# Mutations in an antibody Fv designed against a BrnT family toxin

The target is a bacterial BrnT family toxin.

Target sequence: MRKHGVDFADAATIFDDPLAVTVPDEGTEESRFVTIGSDAQARVLVVVYVWRDVRIRIISARRASRSEWRQYEG

Starting Fv, numbered sequentially along each chain: VH: QVQLVQSGSEVKKPGASVKVSCKASGYNFILYPISWVRQAPGQGLEWMGWINPMIGKTKYGNNLQGRVTVTTDTSTATAYMEVRSLTSDDTAVYYCARHDAEVGGESLSVWGQGTLVTVSS VL: DVVMTQSPLSLPVTLGQPASISCRSSQSFVDSDGNTYLNWFQQRPGQSPRRLIYKASTRASGVPDRFSGSGSGTTFTLKISRVEAEDVGIYYCMQGSHGQITFGQGTKVEIK

The predicted pose of the binder on its target:
């Protein structure tokens, strides 16, 4: 019965995870990226964001799927 | 724990180039842009440029365009700044500083210890 | 470019008294997200700059609450409610709109 959004302030804490994995997201926006990492609550999240020069703007955040969790753990 | 450690002081002659390194530790290097800022003796701070290592984008201060190149080596978590065609006006302490990558990442939250570059005949 | 002008450039202060530093921009630099990315830094003698305030009024972690920032539009103020001996140094405002970073000239705070 849970929904899918994650508070963006909580999601931003994944950028402190030294094990976070980042890949480009080949969508309609060329500067879009996806980072998979552990937040401050030890949840593994998938965060989609863009760079505007030196600033990050989060577009979406969700909990990782089971397969994404396995890929994060390696 | 987040730390930026710069290379040691240098003495150069006019016309030479200098390349200063900035070794980052304690955080994910690719996620945080780096700026370079210099300070001539008795003077204020002057922004030289930044590099965003994730997207490879750079931007430079208007008065330094053409003589300054900033780069990174992500495998060693190191940023570099090079000034070419040095004159005595380039004598300064050179700082690297890390941007916040979170919302509002135009703030410079962590600074290196500075590198004195002296340009004299 | 946005020019940042500080006043005063030299500020002799008395321990325990308030101090105020002004920073004025040549034009408004409100971001498209509605925020104004105005920063204040402290540089103690012989040290690297240290961040005090970001986003005009947000105090950085570990900065004493005697430091506060305020302002909007083109005029910004850093206040020290009660000056301590460790507050001696040079204070800089900074903005980074349009991907260009500019500093004010600095304000030297010293004990009289």
């Amino acid at each position: 019965m849970r929904k899918h959004g994650v508070d963006f302030a909580d999601a931003a804490t994944i950028f402190d995870d030294p094990l976070a994995v980042t890949v480009p997201d080949e969508g309609t926006e060329e500067s879009r990226f996806v980072t998979i990492g552990s937040d401050a609550q030890a949840r593994v999240l998938v965060v989609v964001y863009v760079w505007r020069d030196v600033r990050i703007r989060i577009i979406s955040a969700r909990r990782a799927s089971r397969s994404e969790w396995r890929q994060y753990e390696g | 724990q987040v730390q930026l450690v710069q290379s040691g002081s240098e003495v150069k002659k006019p016309g030479a180039s200098v390349k200063v390194s900035c070794k980052a530790s304690g955080y994910n290097f690719i996620l945080y842009p780096i700026s370079w800022v210099r300070q001539a003796p008795g003077q204020g701070l002057e922004w030289m440029g930044w590099i965003n290592p994730m997207i490879g984008k750079t931007k430079y201060g208007n008065n330094l365009q053409g003589r300054v190149t900033v780069t990174t080596d992500t495998s060693t978590a190191t940023a570099y700044m090079e000034v070419r065609s040095l004159t005595s006006d380039d004598t300064a302490v050179y700082y690297c500083a890390r941007h916040d990558a979170e919302v509002g990442g135009e703030s410079l939250s962590v600074w290196g210890q500075g590198t004195l570059v002296t340009v004299s005949s | 470019d946005v020019v940042m002008t500080q006043s005063p450039l030299s500020l002799p202060v008395t321990l325990g008294q308030p101090a105020s530093i002004s920073c004025r921009s040549s034009q408004s630099f409100v971001d498209s997200d509605g925020n104004t990315y105005l920063n204040w830094f402290q540089q103690r003698p012989g040290q690297s700059p240290r961040r005090l305030i970001y986003k005009a009024s947000t105090r950085a972690s570990g900065v004493p609450d005697r430091f506060s920032g305020s302002g909007s539009g083109t005029t910004f103020t850093l206040k020290i409610s009660r000056v301590e001996a460790e507050d001696v140094g040079i204070y800089y405002c900074m903005q980074g709109s349009h991907g260009q970073i500019t500093f004010g000239q600095g304000t030297k705070v010293e004990i009289k």

All structures and effects on binding are computed predictions, not measurements.

## Step 1: VH H99V + VL Y37P

VH H99V + VL Y37P lowers predicted affinity. VH Val99 keeps the histidine's contact with target Val54, but VL Pro37 loses the tyrosine's contact with target Arg55. Either mutation could be responsible, and the starting design remains the current lead.

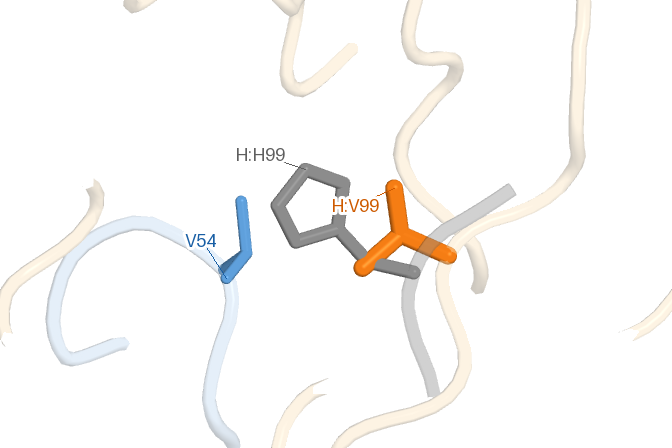
VH H99V beside target Val54, with the old side chain gray, the new one orange and the target blue. Throughout, dashed lines are the polar contacts of just the one model drawn; the description keeps to bonds found in a majority of the models.

## Step 2: VH A101T + E102I

Against the current lead, VH A101T + E102I is predicted to give a better binder. VH Thr101 trades alanine's backbone hydrogen bond with target Ile56 for a bond to the Val54 backbone, and rests against Trp51, Arg55 and Ile56. Where VH Glu102 only grazed target Ile56, isoleucine lies against Ala12, Phe15 and Ile56. This nonpolar patch plausibly suits a hydrocarbon better than a carboxylate, although neither mutation is tested alone. Both are carried forward.

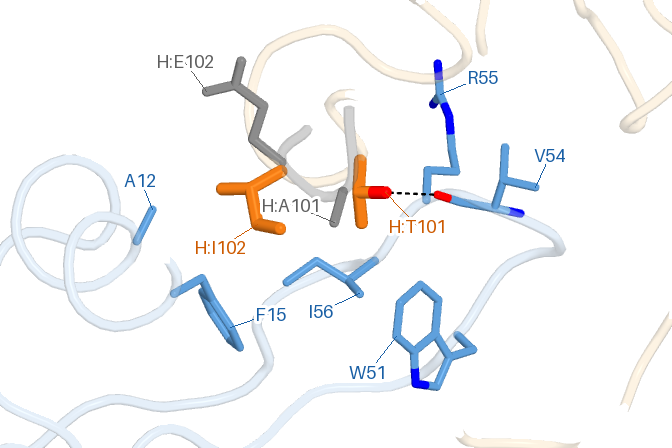
VH A101T + E102I with target Ala12, Phe15, Trp51, Val54, Arg55 and Ile56.

## Step 3: VH N28S + VL H98N

Swapping in VH N28S + VL H98N is expected to strengthen binding. VH Ser28 gives up a hydrogen bond to the target Ala20 backbone, while VL residue 98 still only skims target Asp53. Elsewhere, VH Lys59 gains a salt bridge to target Asp53 and VH Ile102 shifts from target Ile56 to Asp16, but VH Thr101 loses its hydrogen bond. These mixed changes do not clearly explain the gain. Both mutations join the current lead.

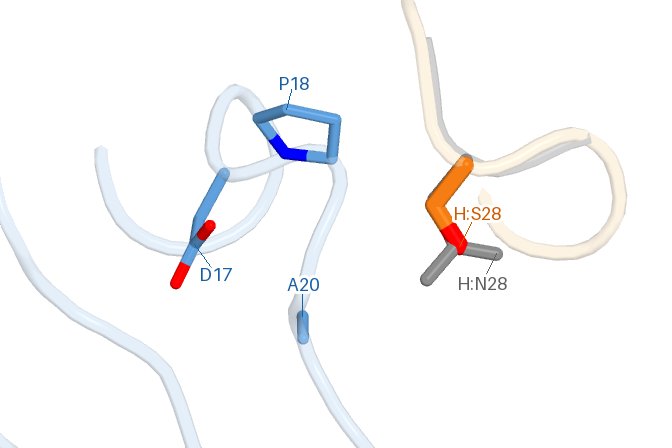
VH N28S near target Asp17, Pro18 and Ala20.

## Step 4: VH M54Q

VH M54Q seems neutral for predicted binding and is not kept. Methionine nestles among target Thr22, Phe33, Tyr49 and Trp51. Glutamine loses Thr22 but hydrogen-bonds to Tyr49 and Trp51, so polar bonds to the ring edges may offset the lost nonpolar contact.

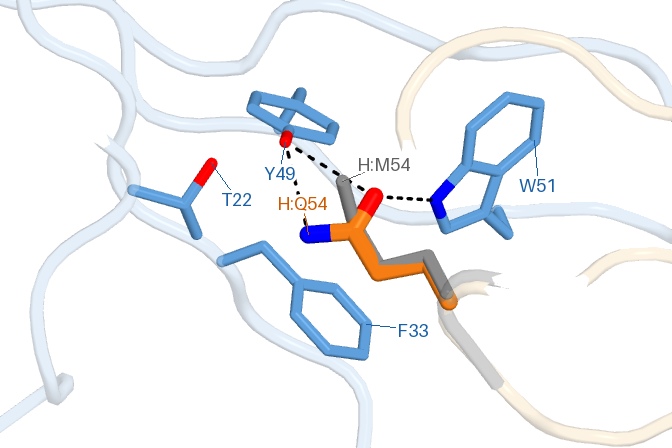
VH M54Q among target Thr22, Phe33, Tyr49 and Trp51.

## Step 5: VH E106T

Against the current lead, the VH E106T variant loses heavily on predicted affinity and is dropped. Glutamate lies along target Arg55, whereas the shorter, neutral threonine meets Val54 instead. Removing a negative charge beside the arginine is the likely cost.

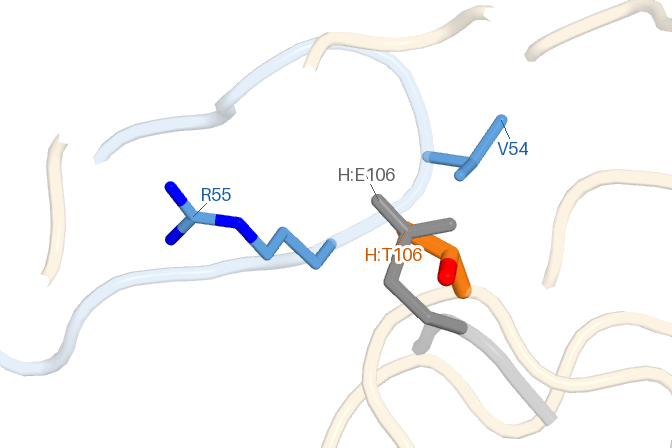
VH E106T with target Val54 and Arg55.

## Step 6: VH M54Q + E106T

VH M54Q + E106T registers a predicted affinity loss, leaving the current lead in place. VH Gln54 again hydrogen-bonds to target Tyr49 and Trp51, and VH Thr106 again leaves target Arg55 for Val54. The single mutants point to E106T as the cause.

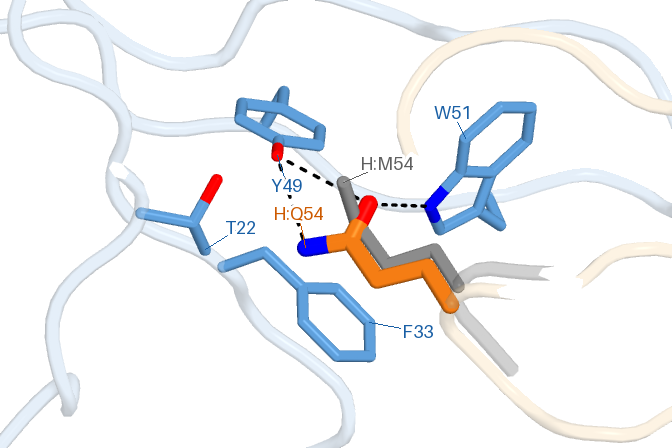
VH M54Q in the double mutant, with target Thr22, Phe33, Tyr49 and Trp51.

## Step 7: VH H99W

VH H99W sharply lowers computed affinity and is discarded. Tryptophan still touches target Val54, but VH Thr101 loses target Ile56 and VH Lys59 loses its salt bridge. The larger ring may displace neighboring parts of CDR-H3.

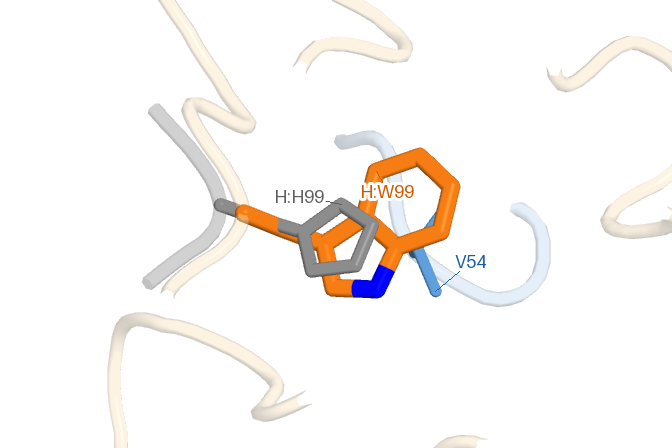
VH H99W beside target Val54.

## Step 8: VH N52Y

Against the current lead, VH N52Y is predicted to give a far poorer binder and is not kept. Asparagine sits against target Trp51 and hydrogen-bonds to the Asp53 backbone. The tyrosine variant cannot be placed reliably on the target, so crowding by the ring is only a conjecture.

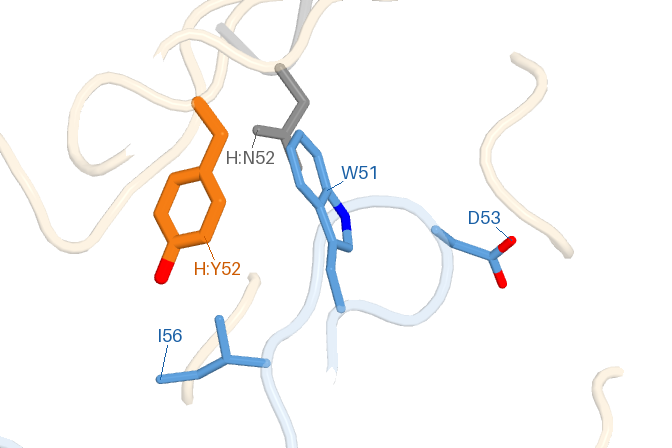
VH N52Y with target Trp51, Asp53 and Ile56.

## Step 9: VH Y27D

Swapping in VH Y27D is expected to weaken binding greatly, and the current lead stands. Both side chains merely brush target Pro18, so direct contact explains little. VH Tyr32 and Met54 slip from target Phe15 and Tyr49, respectively, suggesting that the ring of VH Tyr27 supports the binding loops.

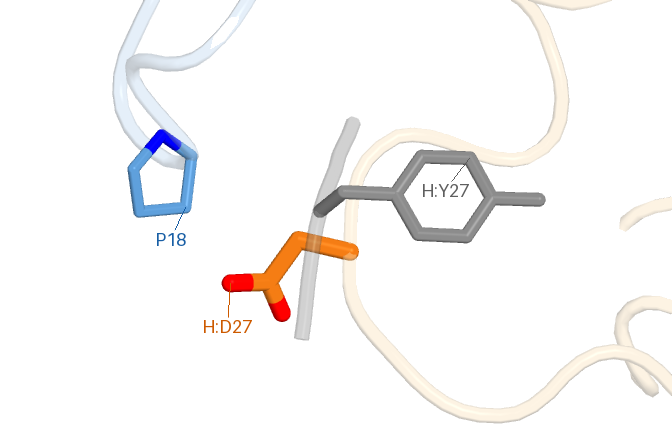
VH Y27D near target Pro18.

## Step 10: VL D33Y

VL D33Y appears to hurt modelled binding severely and is dropped. Aspartate forms a salt bridge with target Arg55, whereas tyrosine only grazes Arg57. VH Glu106 also loses target Arg55, so the damage may reflect a wider disturbance around that arginine.

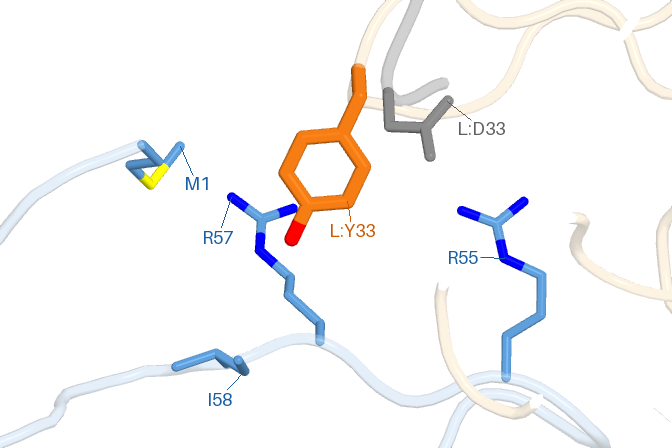
VL D33Y with target Met1, Arg55, Arg57 and Ile58.

## Step 11: VH Y32H

Against the current lead, the VH Y32H variant wins on predicted affinity and is carried forward. Histidine keeps the contact and backbone hydrogen bond with target Phe15 but gives up tyrosine's bond to Asp16. VH Arg98 now forms a salt bridge with target Asp16, perhaps because the smaller ring leaves room. The gain comes despite the loss of salt bridges from VH Lys59 and VL Asp33.

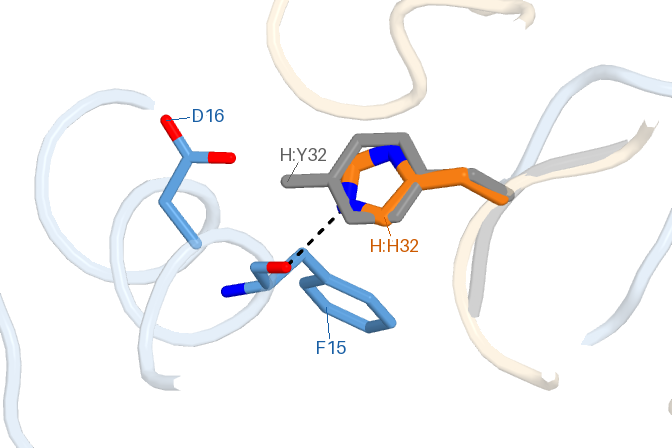
VH Y32H with target Phe15 and Asp16.

## Step 12: VH L31F + VL G99D

VH L31F + VL G99D registers a predicted affinity loss and is not kept. VH Phe31 extends leucine's contact with target Phe15 to Ala20 and Thr35, but VH His32 no longer lies against Phe15. VL Asp99 loses glycine's faint contact with target Asp53. Crowding or repulsion between the aspartates could be responsible, and the pair cannot separate them.

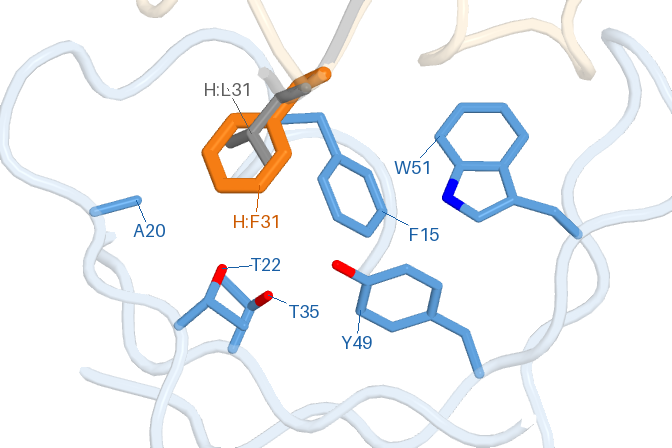
VH L31F among target Phe15, Ala20, Thr22, Thr35, Tyr49 and Trp51.

## Step 13: VH H32F

VH H32F greatly lowers predicted affinity, so histidine stays. Phenylalanine still touches target Phe15 but cannot hydrogen-bond to its backbone, and the bridge from VH Arg98 to target Asp16 disappears. Since tyrosine and histidine both make that hydrogen bond, the position seems to need a donor on its ring.

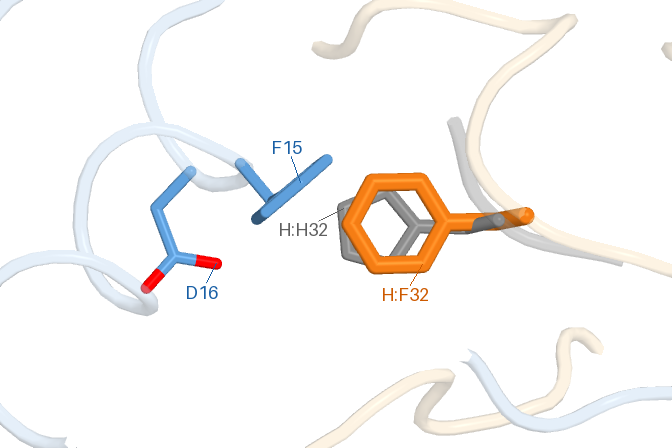
VH H32F with target Phe15 and Asp16.

## Step 14: VH T101I + E106N

Against the current lead, VH T101I + E106N is predicted to give a poorer binder and is dropped. VH Ile101 retains threonine's contacts with target Phe15, Trp51 and Ile56. VH Asn106 loses glutamate's salt bridge to target Arg55 and scarcely reaches Val54. Given E106T, the lost charge is the likelier cause, though it is not isolated here.

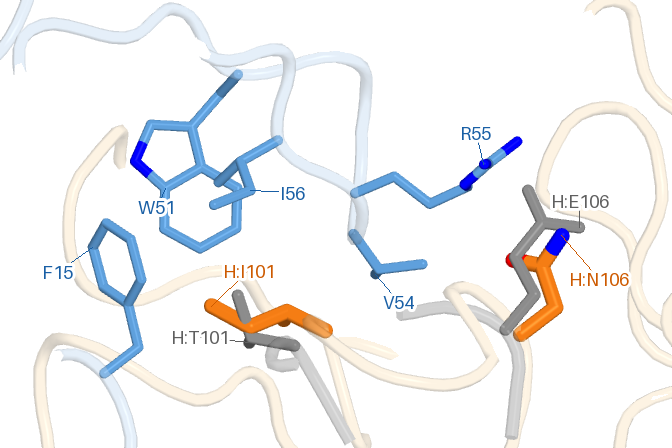
VH T101I + E106N with target Phe15, Trp51, Val54, Arg55 and Ile56.

## Step 15: VL D31V

Swapping in VL D31V is expected to leave binding about equally strong, and the current lead stands. A salt bridge to target Arg55 becomes a nonpolar contact with the same residue. VH Glu106 may supply enough countercharge.

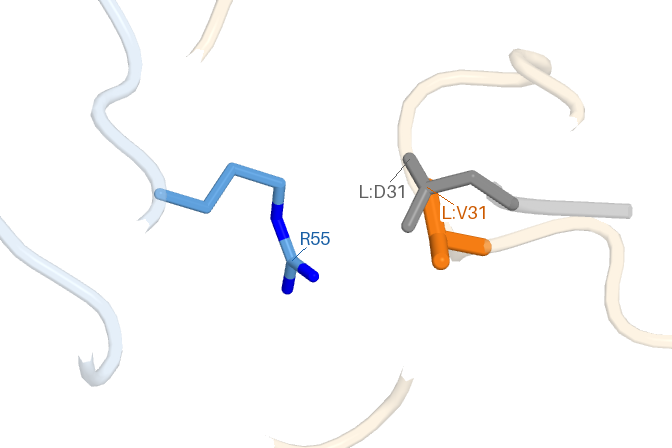
VL D31V beside target Arg55.

## Step 16: VL D31S + Y37V

The VL D31S + Y37V variant roughly ties with the current lead on predicted affinity and is not adopted. Serine only skims target Arg55, and valine loses the tyrosine's contact with it. These VL contacts seem dispensable, although a restored bridge from VH Lys59 to target Asp53 may compensate.

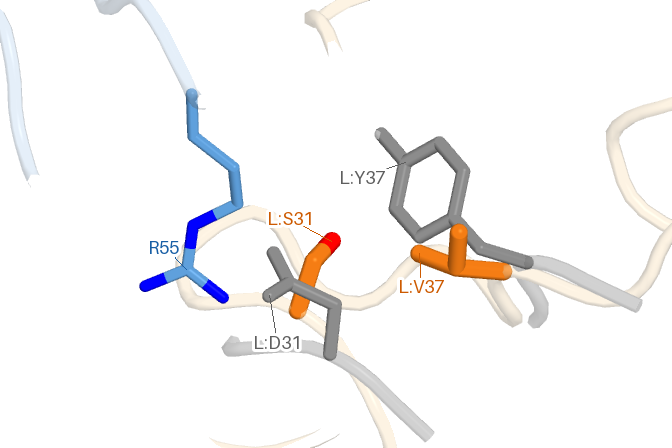
VL D31S + Y37V around target Arg55.

## Step 17: VH Y27N + VL D31S

VH Y27N + VL D31S registers a computed affinity loss and is discarded. VH Asn27 meets target Pro18 more closely than tyrosine does, and VL Ser31 replaces the salt bridge to target Arg55 with a hydrogen bond. The tolerance of VL position 31 and the cost of VH Y27D suggest that the missing tyrosine matters more.

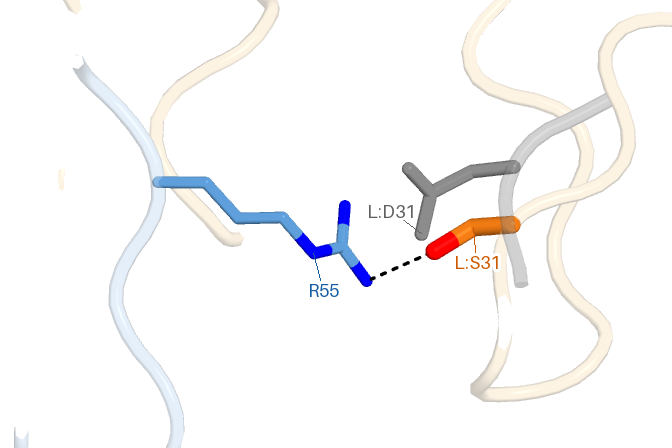
VL D31S beside target Arg55.

## Step 18: VH P33I

VH P33I sharply lowers predicted affinity and is not kept. Isoleucine touches target Trp51 and Val54 as proline does. However, VH Asn52 loses its hydrogen bond to target Asp53, VH Arg98 its salt bridge, and VH His32 its packing with target Phe15. The compact, rigid proline may hold these neighbors in position.

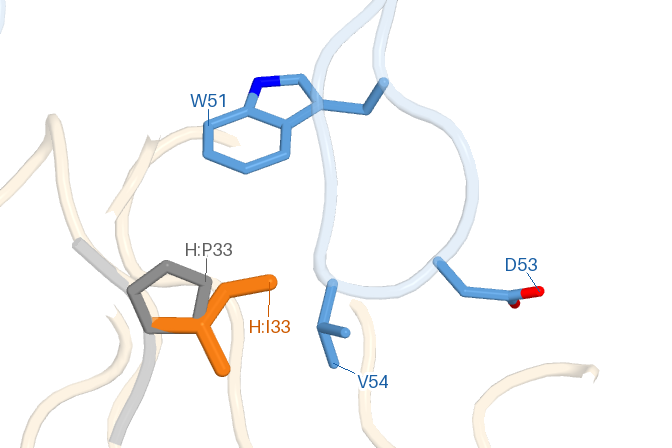
VH P33I with target Trp51, Asp53 and Val54.

## Final design: VH N28S + Y32H + A101T + E102I + VL H98N

The best design is the lead from step 11, which is predicted to bind far better than the starting Fv and has a confidently modelled interface.

Final sequence: VH: QVQLVQSGSEVKKPGASVKVSCKASGYSFILHPISWVRQAPGQGLEWMGWINPMIGKTKYGNNLQGRVTVTTDTSTATAYMEVRSLTSDDTAVYYCARHDTIVGGESLSVWGQGTLVTVSS VL: DVVMTQSPLSLPVTLGQPASISCRSSQSFVDSDGNTYLNWFQQRPGQSPRRLIYKASTRASGVPDRFSGSGSGTTFTLKISRVEAEDVGIYYCMQGSNGQITFGQGTKVEIK

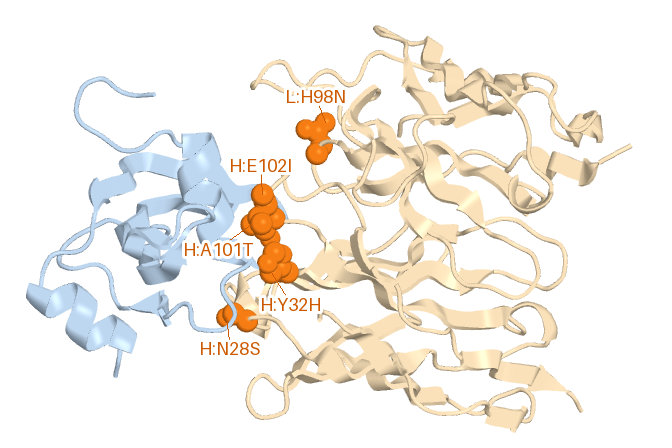
The final complex, with the target pale blue, the Fv pale orange and the mutated side chains as orange spheres.

The predictions favor a largely nonpolar VH surface over target Phe15, Trp51 and Val54, edged with well-placed polar groups. VH Leu31, Pro33, Trp50, Ile55 and His99 provide this cover together with the Thr101 and Ile102 pair, while VH position 54 accepts methionine or glutamine. A hydrogen-bonding ring is favored at VH position 32, preferably histidine, with VH Arg98 pairing with target Asp16. VH Asn52 and Lys57 engage target Asp53, and an acidic VH residue 106 is preferred opposite target Arg55. VL position 31 is more permissive, and VL position 37 tolerates valine alongside VL Ser31.

The predictions disfavor bulkier replacements for VH Pro33, Asn52 and His99 or VL Asp33, a neutral residue at VH position 106, and a ring without a donor at VH position 32. They also favor keeping VH Tyr27, even though it makes almost no contact with the target.